# Fitting a helical minibinder to the loops of a DUF3750 protein

A phenylalanine, flanked in its loop by proline and valine, offers a binder a broad, oily ring to rest against. It belongs to our target, a DUF3750 domain-containing protein from Synechocystis, whose other loops bring tryptophans, arginines and glycines to the same site.

Target sequence: MAMEVQLRWAKIPFVGRWAVHYWYVIGDRHGQTLANVQRWEVWQRRELKPQSWGHLHRNLLAPQAGVGNGPSFLAQQWSGSLGDRLGEIILHSPHTYPHCYSYRYWPGPNSNTYAQWVLEQAAIDFDLGWRGVGRGYGKLIFPRFSHGHRQLER

The starting design is a minibinder of 73 residues that meets these loops mainly through its first and third helices.

Starting sequence: MRKYTEEEKEEALREFQAAASALMDYYHLISLGDSDEEIREHFRSSARSSEELGRSLQRAFVSAFSRYLEALR

Co-folded model of the target and the binder:
Amino acid sequence: MAMEVQLRWAKIPFVGRWAVHYWYVIGDRHGQTLANVQRWEVWQRRELKPQSWGHLHRNLLAPQAGVGNGPSFLAQQWSGSLGDRLGEIILHSPHTYPHCYSYRYWPGPNSNTYAQWVLEQAAIDFDLGWRGVGRGYGKLIFPRFSHGHRQLER
Amino acid sequence: MRKYTEEEKEEALREFQAAASALMDYYHLISLGDSDEEIREHFRSSARSSEELGRSLQRAFVSAFSRYLEALR
């Protein structure tokens, strides 16, 4: 099954010049259309309908819904083998993402922590940008386990 | 001008973090479609409207951020 994964973002009202919210939209690619569309994100509120694992939510909001009823934008999309890999990571993230049950907007873990974690699991080098507050939380807490840029022996 | 202790700096940071979290939560509740009454109840607010609550959360955010920056000088 061929999957497409979209990374979407929106400005947070009042502070949107400096802070954004990222989330994923995934679906099955059928020519020009997506089927079985799902939205995946982390929010501060937890255990919401229709389906949540702590702060991680599936289909909490419409795929393109922004923050505070503001607009949303597409940052990037992936299909083919990368789309399939990202989709699988996201679908299994309730059991693999380490921060489903903790949340702090500053310095994290937050929505952008999740977005960055997914990219890292897929080994995708995409820059969320400085407005993606919390994107670096995993490296802040566990720098020795970020093997991509260190070649240290004991 | 008096210097801030490390304890005072840490408290200022915690207050800013709390104000930031409250403001983010407010916008998230709006996105979820919560009603004016539901939003006010979530914050246990005596504000007369969710819009008035939002403005107070924005002011608290700015105030907490300013106090934090002051503590860092």
């Amino acid at each position: 099954m061929a999957m497409e994964v979209q990374l979407r973002w929106a400005k947070i009202p009042f502070v949107g010049r400096w802070a954004v919210h990222y989330w994923y939209v995934i679906g099955d690619r059928h020519g020009q259309t997506l089927a079985n569309v799902q939205r995946w994100e982390v929010w501060q509120r937890r255990e919401l309908k229709p389906q949540s694992w702590g702060h991680l939510h599936r289909n909490l909001l419409a795929p393109q819904a922004g923050v505070g009823n503001g607009p949303s934008f597409l940052a990037q999309q992936w299909s083919g083998s990368l789309g399939d890999r990202l989709g699988e990571i996201i679908l299994h993230s309730p059991h693999t993402y380490p921060h489903c049950y903790s949340y702090r907007y500053w310095p994290g873990p937050n929505s952008n922590t999740y977005a960055q974690w997914v990219l890292e699991q897929a080994a995708i080098d995409f820059d969320l940008g400085w407005r993606g507050v919390g994107r670096g939380y995993g490296k802040l807490i566990f720098p020795r386990f970020s093997h991509g840029h260190r070649q240290l022996e004991r | 001008m008096r210097k801030y202790t490390e304890e005072e700096k840490e408290e200022a940071l915690r207050e800013f973090q709390a104000a930031a979290s409250a403001l983010m939560d407010y916008y998230h509740l709006i996105s979820l479609g919560d009603s004016d009454e539901e939003i006010r109840e979530h914050f246990r607010s005596s504000a007369r409207s969710s819009e008035e609550l939002g403005r107070s959360l924005q002011r608290a955010f700015v105030s907490a951020f300013s106090r934090y920056l002051e503590a860092l000088r």

Every structure and every effect on binding described here is computed, not measured. Each variant makes substitutions in the parent sequence, the best binder so far, and is compared with it. Target residues are always identified as such; all others are the binder's.

## The first helix and the loops it crosses

What does phenylalanine in place of Tyr27 do in the first helix?

Prediction: The variant ranks worse. Either ring lies against the target's Ile12, Pro13 and Phe14, and His28 even gains contact with target Leu60. The missing hydroxyl seems to matter, although the contacts do not show why.

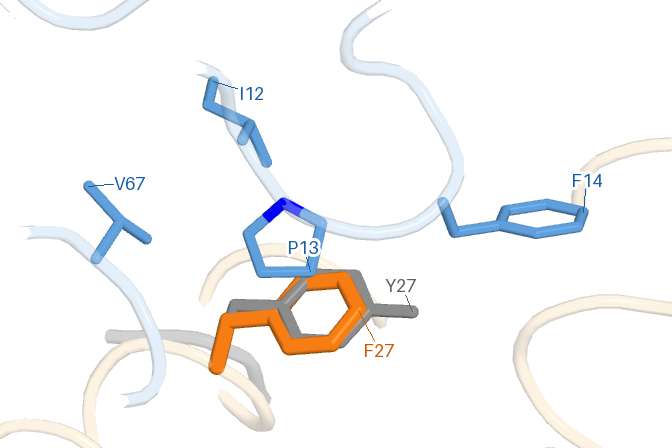
Phenylalanine in place of Tyr27, with the old side chain gray, the new one orange, and target Ile12, Pro13, Phe14 and Val67 blue. Only one of the repeated predictions is pictured each time, with dashes for its possible hydrogen bonds; some don't hold up in repeat predictions, and the text doesn't count them.

How does this helix take added charge, with glutamate in place of Gln17 and lysine in place of Ile30?

Prediction: The pair is expected to diminish binding. Gln17 touches target Arg104 and Trp106 and hydrogen-bonds to the latter's backbone; glutamate trades all this for a salt bridge to that arginine. Position 30 exchanges packing against target Gly68 for a backbone hydrogen bond with target Asn69. Elsewhere, Asp25 pairs with target Arg45. The lost contacts may outweigh the new ones, but neither substitution can be blamed alone.

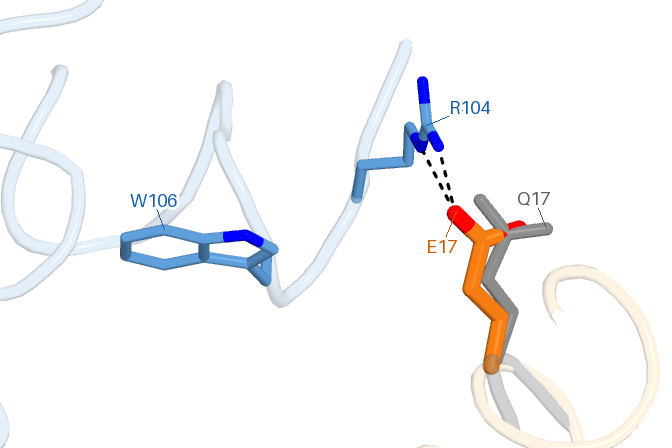
Glutamate in place of Gln17 near target Arg104 and Trp106, with the old binder overlaid on the new pose.

What about glutamate in place of Tyr27?

Prediction: It ranks far worse. Where tyrosine spans target Ile12, Pro13 and Phe14, glutamate reaches only the proline. A charged group is probably a poor cover for this nonpolar patch, which would explain why keeping a ring with phenylalanine costs less.

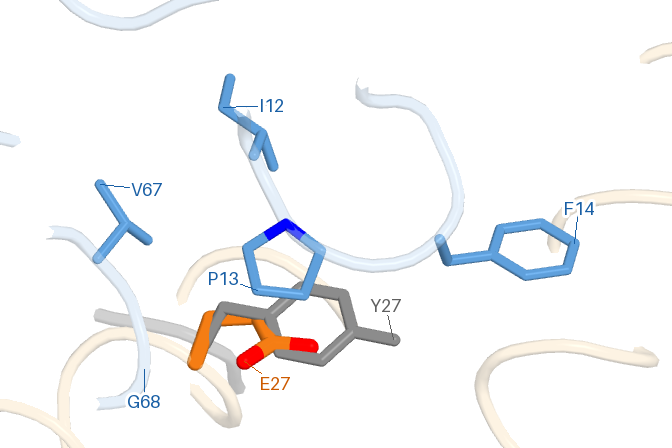
Glutamate in place of Tyr27, beside target Ile12, Pro13 and Phe14.

Does an isomer, isoleucine in place of Leu29, make a difference?

Prediction: This first-helix substitution ranks worse. Both side chains lean on target Arg45, so the contacts offer no explanation. Isoleucine branches closer to the backbone and may sit less comfortably in the helix.

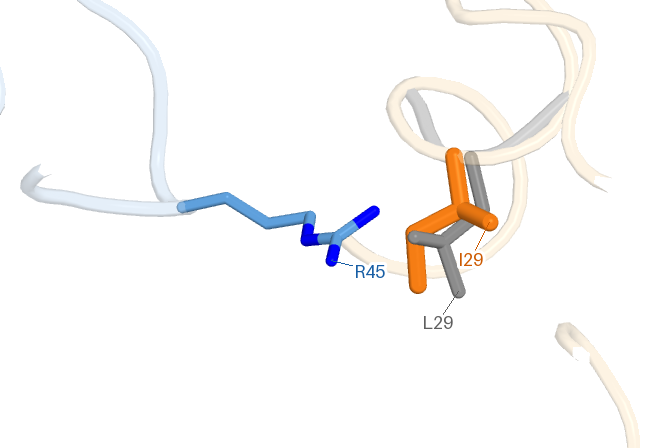
Isoleucine in place of Leu29, beside target Arg45.

## Around the target's Phe14 and Leu60

On the third helix, what follows from glutamate in place of Gln58?

Prediction: The ranking is about the same, and the parent sequence stays. Both residues rest against target Phe14, while in the variant Tyr27 adds a hydrogen bond to the backbone of target Pro13. Their similar shape may count for more here than their difference in charge.

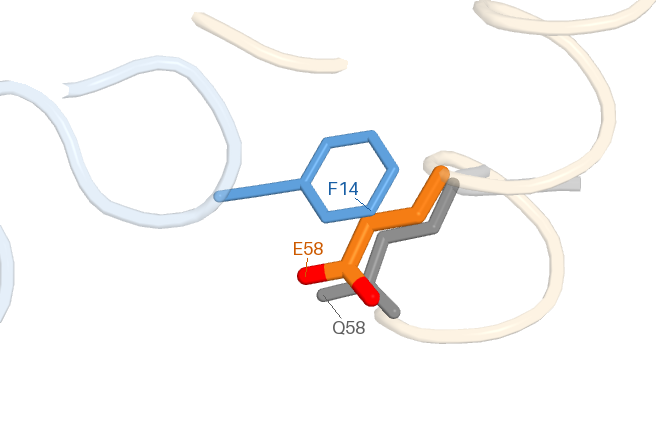
Glutamate in place of Gln58, next to target Phe14.

How does the first helix fare with glycine in place of Asp25 and tyrosine in place of Leu32?

Prediction: Together they are predicted to diminish binding. Asp25 only grazes target Gln44 and Arg45, whereas glycine makes a backbone hydrogen bond with that glutamine. Tyrosine keeps leucine's contact with target Leu60. Glycine may loosen the helix, or the ring may fit less well; this variant cannot separate the two.

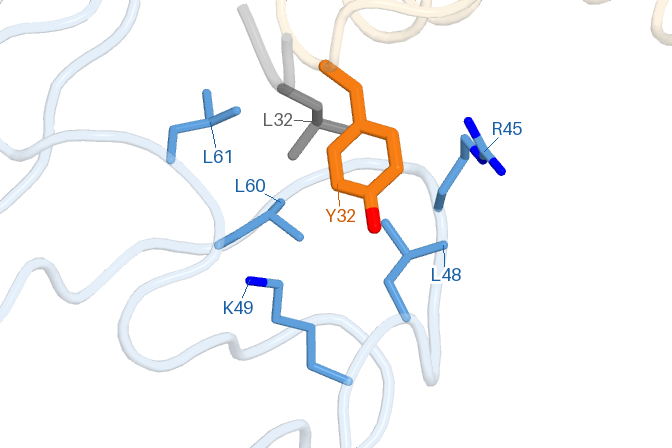
Tyrosine in place of Leu32, among target Leu48, Leu60 and Leu61.

Back on the third helix, what does tyrosine in place of Gln58 bring?

Prediction: The design ranks worse. Tyrosine reaches target Val15 as well as Phe14, and new contacts appear along the first helix, but Val62 loses its hold on target Phe14. Since glutamate is tolerated, the ring's bulk may be disturbing its neighbour's packing.

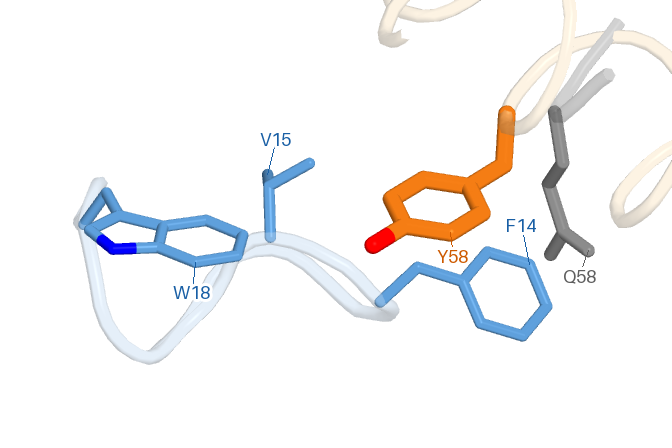
Tyrosine in place of Gln58, with target Phe14, Val15 and Trp18.

## The target loop from Arg104 to Trp106

What happens with asparagine in place of Gln17, shortening a first-helix side chain by one carbon?

Prediction: It ranks better and becomes the parent sequence. Asparagine gives up packing against target Trp106 but still touches target Arg104, and its hydrogen bonding now takes in the backbone of target Tyr105 as well as Trp106. Phe16 and Ala20 settle against target Tyr105, and Asp25 forms a salt bridge with target Arg45, though Ser21 loses a backbone hydrogen bond with target Gln44. The shorter amide plausibly matches the loop's backbone and lets the helix sit closer.

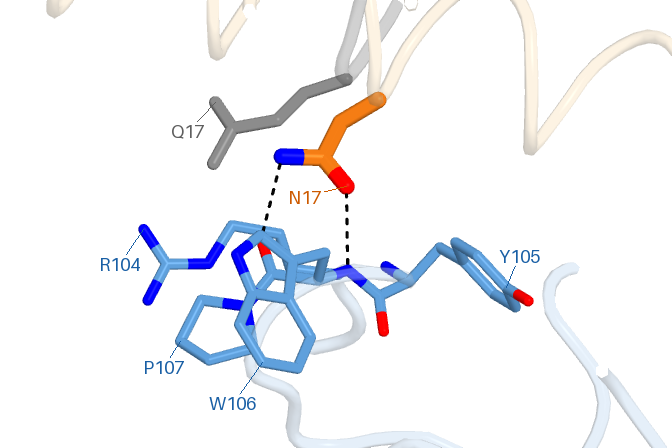
Asparagine in place of Gln17, beside target Arg104, Tyr105 and Trp106.

With Asn17 carried forward, what comes of proline in place of Leu13 and asparagine in place of Phe16, earlier in the same helix?

Prediction: Modelled binding is greatly diminished. Leu13 brushes target Arg104 and Trp106, and Phe16 lies against target Tyr105 and Trp106; neither replacement keeps a lasting contact. Aromatic packing is lost, and proline tends to break helices, so either substitution or both could be responsible.

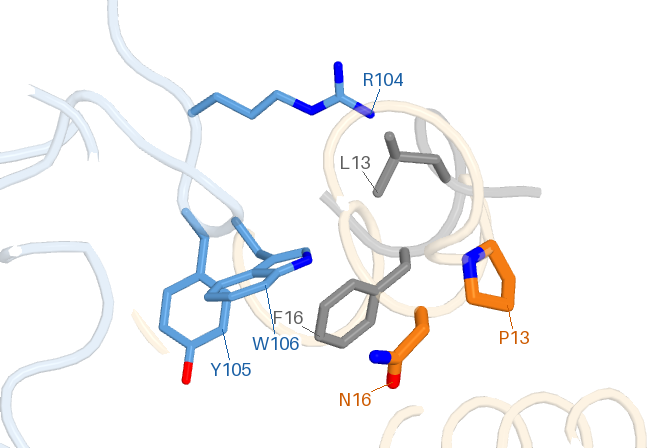
Proline in place of Leu13 and asparagine in place of Phe16, near target Arg104, Tyr105 and Trp106.

## Beside the target's Gln44 and Arg45

Midway along the first helix, does aspartate in place of Ser21 matter?

Prediction: The ranking hardly moves, so serine stays. Serine skims target Gln44 and Tyr103, while aspartate sits more fully against the glutamine. The position seems to accept a small acid without profiting from it.

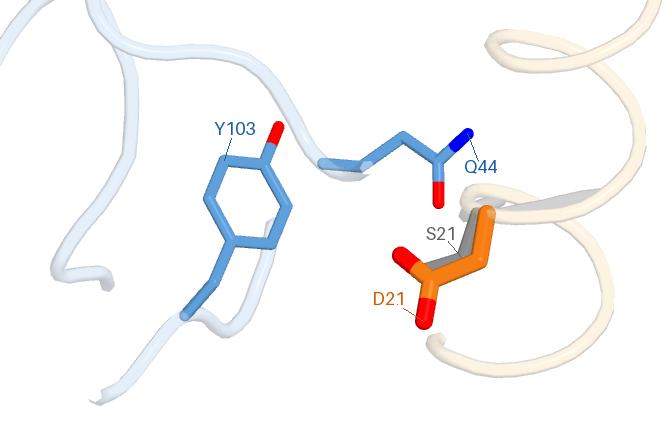
Aspartate in place of Ser21, with target Gln44 and Tyr103.

And asparagine in place of His42, on the second helix?

Prediction: This variant ranks about level with the parent sequence and is not kept. A glancing contact with target Arg45 becomes a hydrogen bond. Such a bond may bring little if it merely replaces one to water.

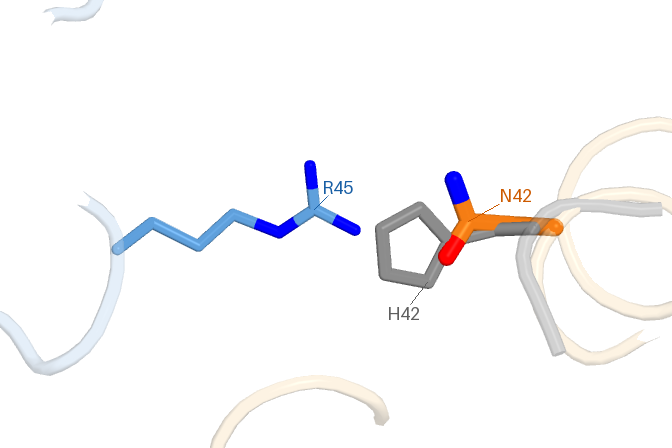
Asparagine in place of His42, next to target Arg45.

## The target's leucine patch and glycine loop

What is the effect of phenylalanine in place of Leu32, late in the first helix, together with tyrosine in place of Gln58?

Prediction: The combination ranks worse. Phenylalanine retains target Leu60 and Leu61 and adds target Leu48. Tyrosine again extends to target Val15, while Val62 again loses target Phe14. That tyrosine ranks worse by itself in the starting design, so it may account for this result, leaving the effect of Phe32 unresolved.

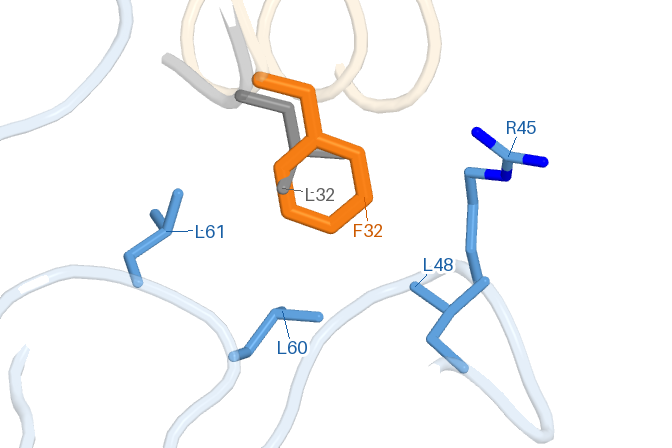
Phenylalanine in place of Leu32, among target Arg45, Leu48, Leu60 and Leu61.

One residue earlier in the first helix, how does tryptophan in place of Ser31 fare?

Prediction: It is expected to diminish binding sharply. Serine touches target Leu61 and hydrogen-bonds to the backbone of target Gly66 and Gly68. Tryptophan covers more of the loop but loses the bond to target Gly68. Meanwhile Ile30 parts from that glycine, and Tyr27 from target Ile12. The large ring probably pries apart a spot suited to a small hydroxyl.

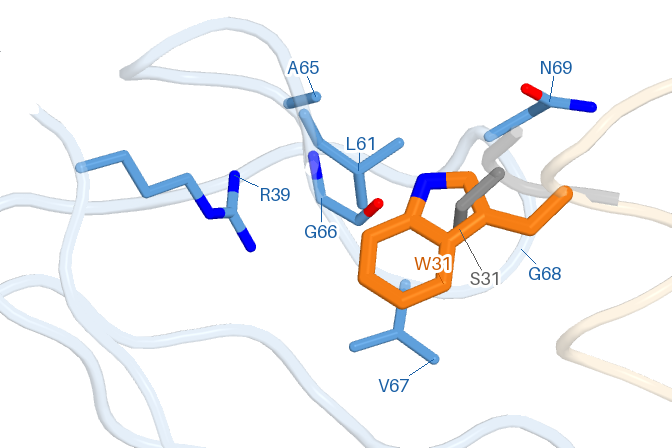
Tryptophan in place of Ser31, with target Leu61, Gly66, Val67 and Gly68.

Nearby, what do leucine in place of His28 and valine in place of Ile30 do?

Prediction: The pair is predicted to boost binding, and both join Asn17 in the parent sequence. Histidine touches target Trp43 and Leu60; leucine keeps these and adds target Arg45 and Leu61. Valine stays against target Gly68 but lets go of target Asn69. Tyr27 gains contact with target Gly68 and a hydrogen bond to the backbone of target Pro13. Leucine may suit its largely oily surroundings, and valine may leave room for a closer fit, but neither is tested alone.

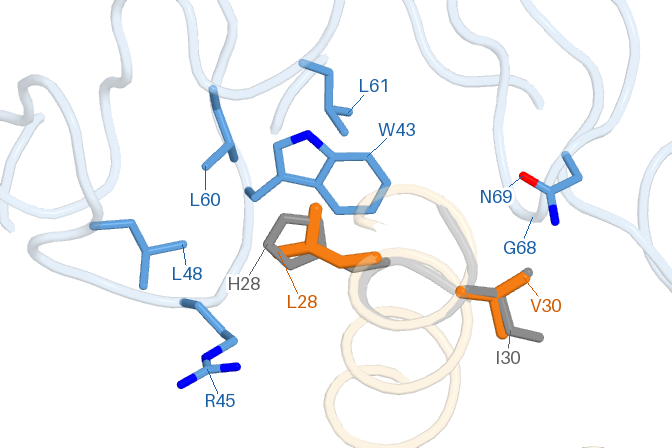
Leucine in place of His28 and valine in place of Ile30, with target Trp43, Arg45, Leu60, Leu61 and Gly68.

## Between the target's Ile12, Gln44 and Tyr105

How does the middle of the first helix respond to aspartate in place of Ser21 and phenylalanine in place of Met24?

Prediction: Computed binding is essentially unchanged, and neither is adopted. Aspartate touches target Gln44 more lightly than serine now does. Position 24 keeps target Ile12 but exchanges target Trp43 for Tyr105. Leu23 gains target Val15 as Val62 loses target Phe14, so the trades may cancel.

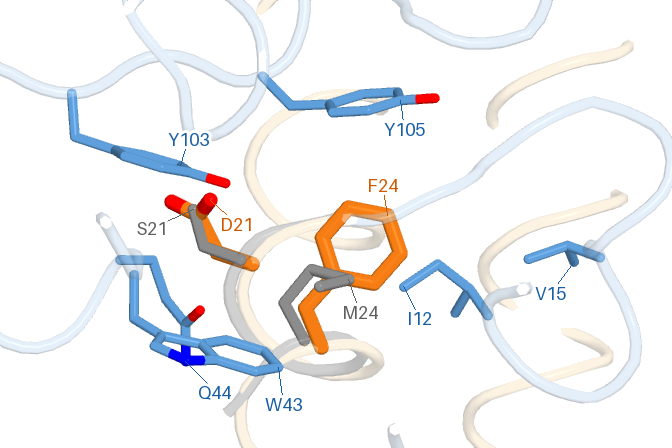
Aspartate in place of Ser21 and phenylalanine in place of Met24, among target Ile12, Trp43, Gln44 and Tyr105.

What if the first helix carries aspartate in place of Arg14 and aspartate in place of Ser21?

Prediction: It ranks much like the parent sequence, which is retained. Arg14 has no stable partner on the target, whereas Asp14 forms a salt bridge with target Arg104. Asp21 loosens the contact with target Gln44. Given how little Asp21 matters elsewhere, the bridge apparently adds little, as is common for charges exposed to water.

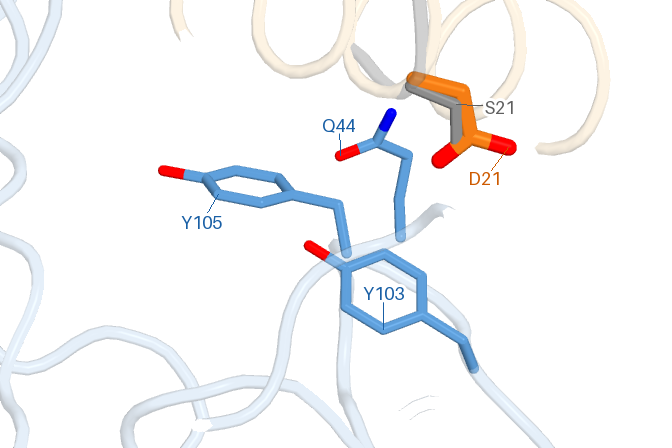
Aspartate in place of Ser21, near target Gln44, Tyr103 and Tyr105.

In the same helix, what about aspartate in place of Glu15 with phenylalanine in place of Met24?

Prediction: There is no clear shift in rank, and the pair is set aside. Neither acid at position 15 steadily engages the target. Phenylalanine again holds target Ile12 and swaps target Trp43 for Tyr105, seemingly an even exchange of nonpolar contacts.

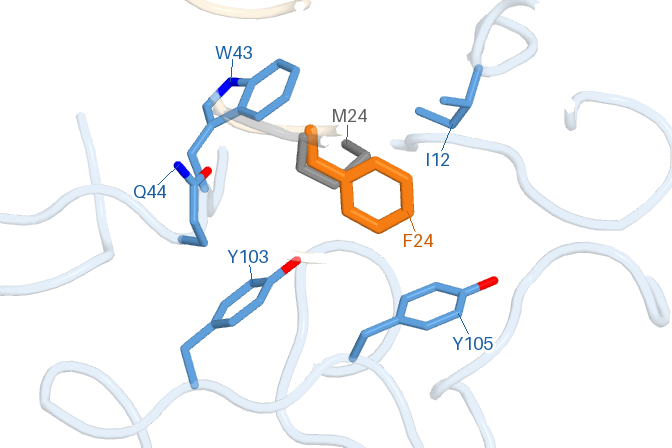
Phenylalanine in place of Met24, with target Ile12, Trp43 and Tyr105.

Does anything change with aspartate in place of Ser21 and, in a binder loop, aspartate in place of Ser46?

Prediction: Expected binding holds about steady, so both serines remain. Position 46 makes no persistent target contact either way. Asp21 only brushes target Gln44, while Asp25 gains a hydrogen bond to it, perhaps making up for the lighter packing.

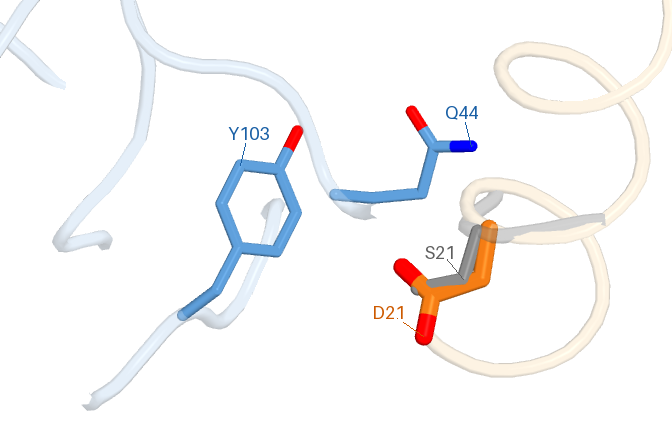
Aspartate in place of Ser21, beside target Gln44 and Tyr103.

What does phenylalanine in place of Met24 do by itself?

Prediction: It ranks on a par with the parent sequence, and methionine stays. The ring meets target Ile12, Ala19 and Tyr105, where methionine meets target Ile12 and Trp43. Either large hydrophobic side chain appears able to fill this space.

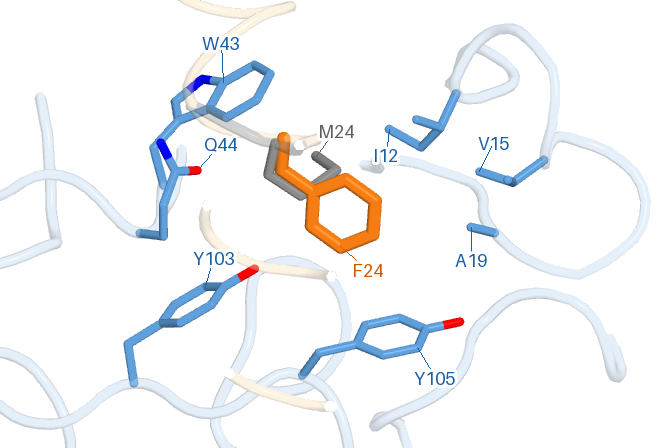
Phenylalanine in place of Met24, among target Ile12, Ala19, Trp43 and Tyr105.

## The interface as a whole

The best design has asparagine in place of Gln17, leucine in place of His28 and valine in place of Ile30. It ranks far better than the starting design, and its interface is predicted with confidence.

Final sequence: MRKYTEEEKEEALREFNAAASALMDYYLLVSLGDSDEEIREHFRSSARSSEELGRSLQRAFVSAFSRYLEALR

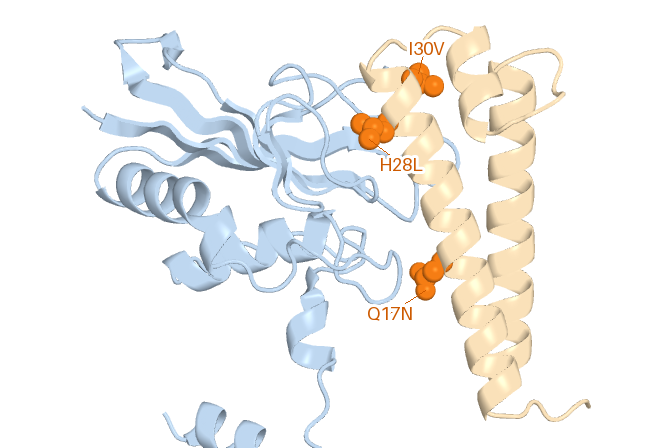
The final complex, with the target pale blue, the binder pale orange and the side chains that differ from the start shown as orange spheres.

The predictions favor a first helix that grips the target's loop backbones with short polar side chains: Asn17 at target Tyr105 and Trp106, and Ser31 at target Gly66 and Gly68. Around these anchors they favor nonpolar packing. Phe16 lies against the target's Tyr105 and Trp106, and methionine or phenylalanine at position 24 covers target Ile12. Leu28, favored together with Val30, meets target Trp43, Leu60 and Leu61, with Leu32 alongside. Position 27 prefers tyrosine, whose ring covers target Ile12 and Pro13 and whose hydroxyl can bond to that proline's backbone.

On the third helix, the models favor glutamine or glutamate over tyrosine at position 58, sharing target Phe14 with Val62 while Phe61 covers target Val15. Asp25 pairs with target Arg45, but extra contacts from polar residues at positions 14, 21 and 42 bring no clear predicted gain.

The predictions argue most strongly against an acid at position 27, a bulky ring at position 31, and a helix proline combined with the loss of Phe16. They also disfavor isoleucine at position 29. On this target, a larger side chain that touches more surface can still rank worse when its neighbours lose their contacts.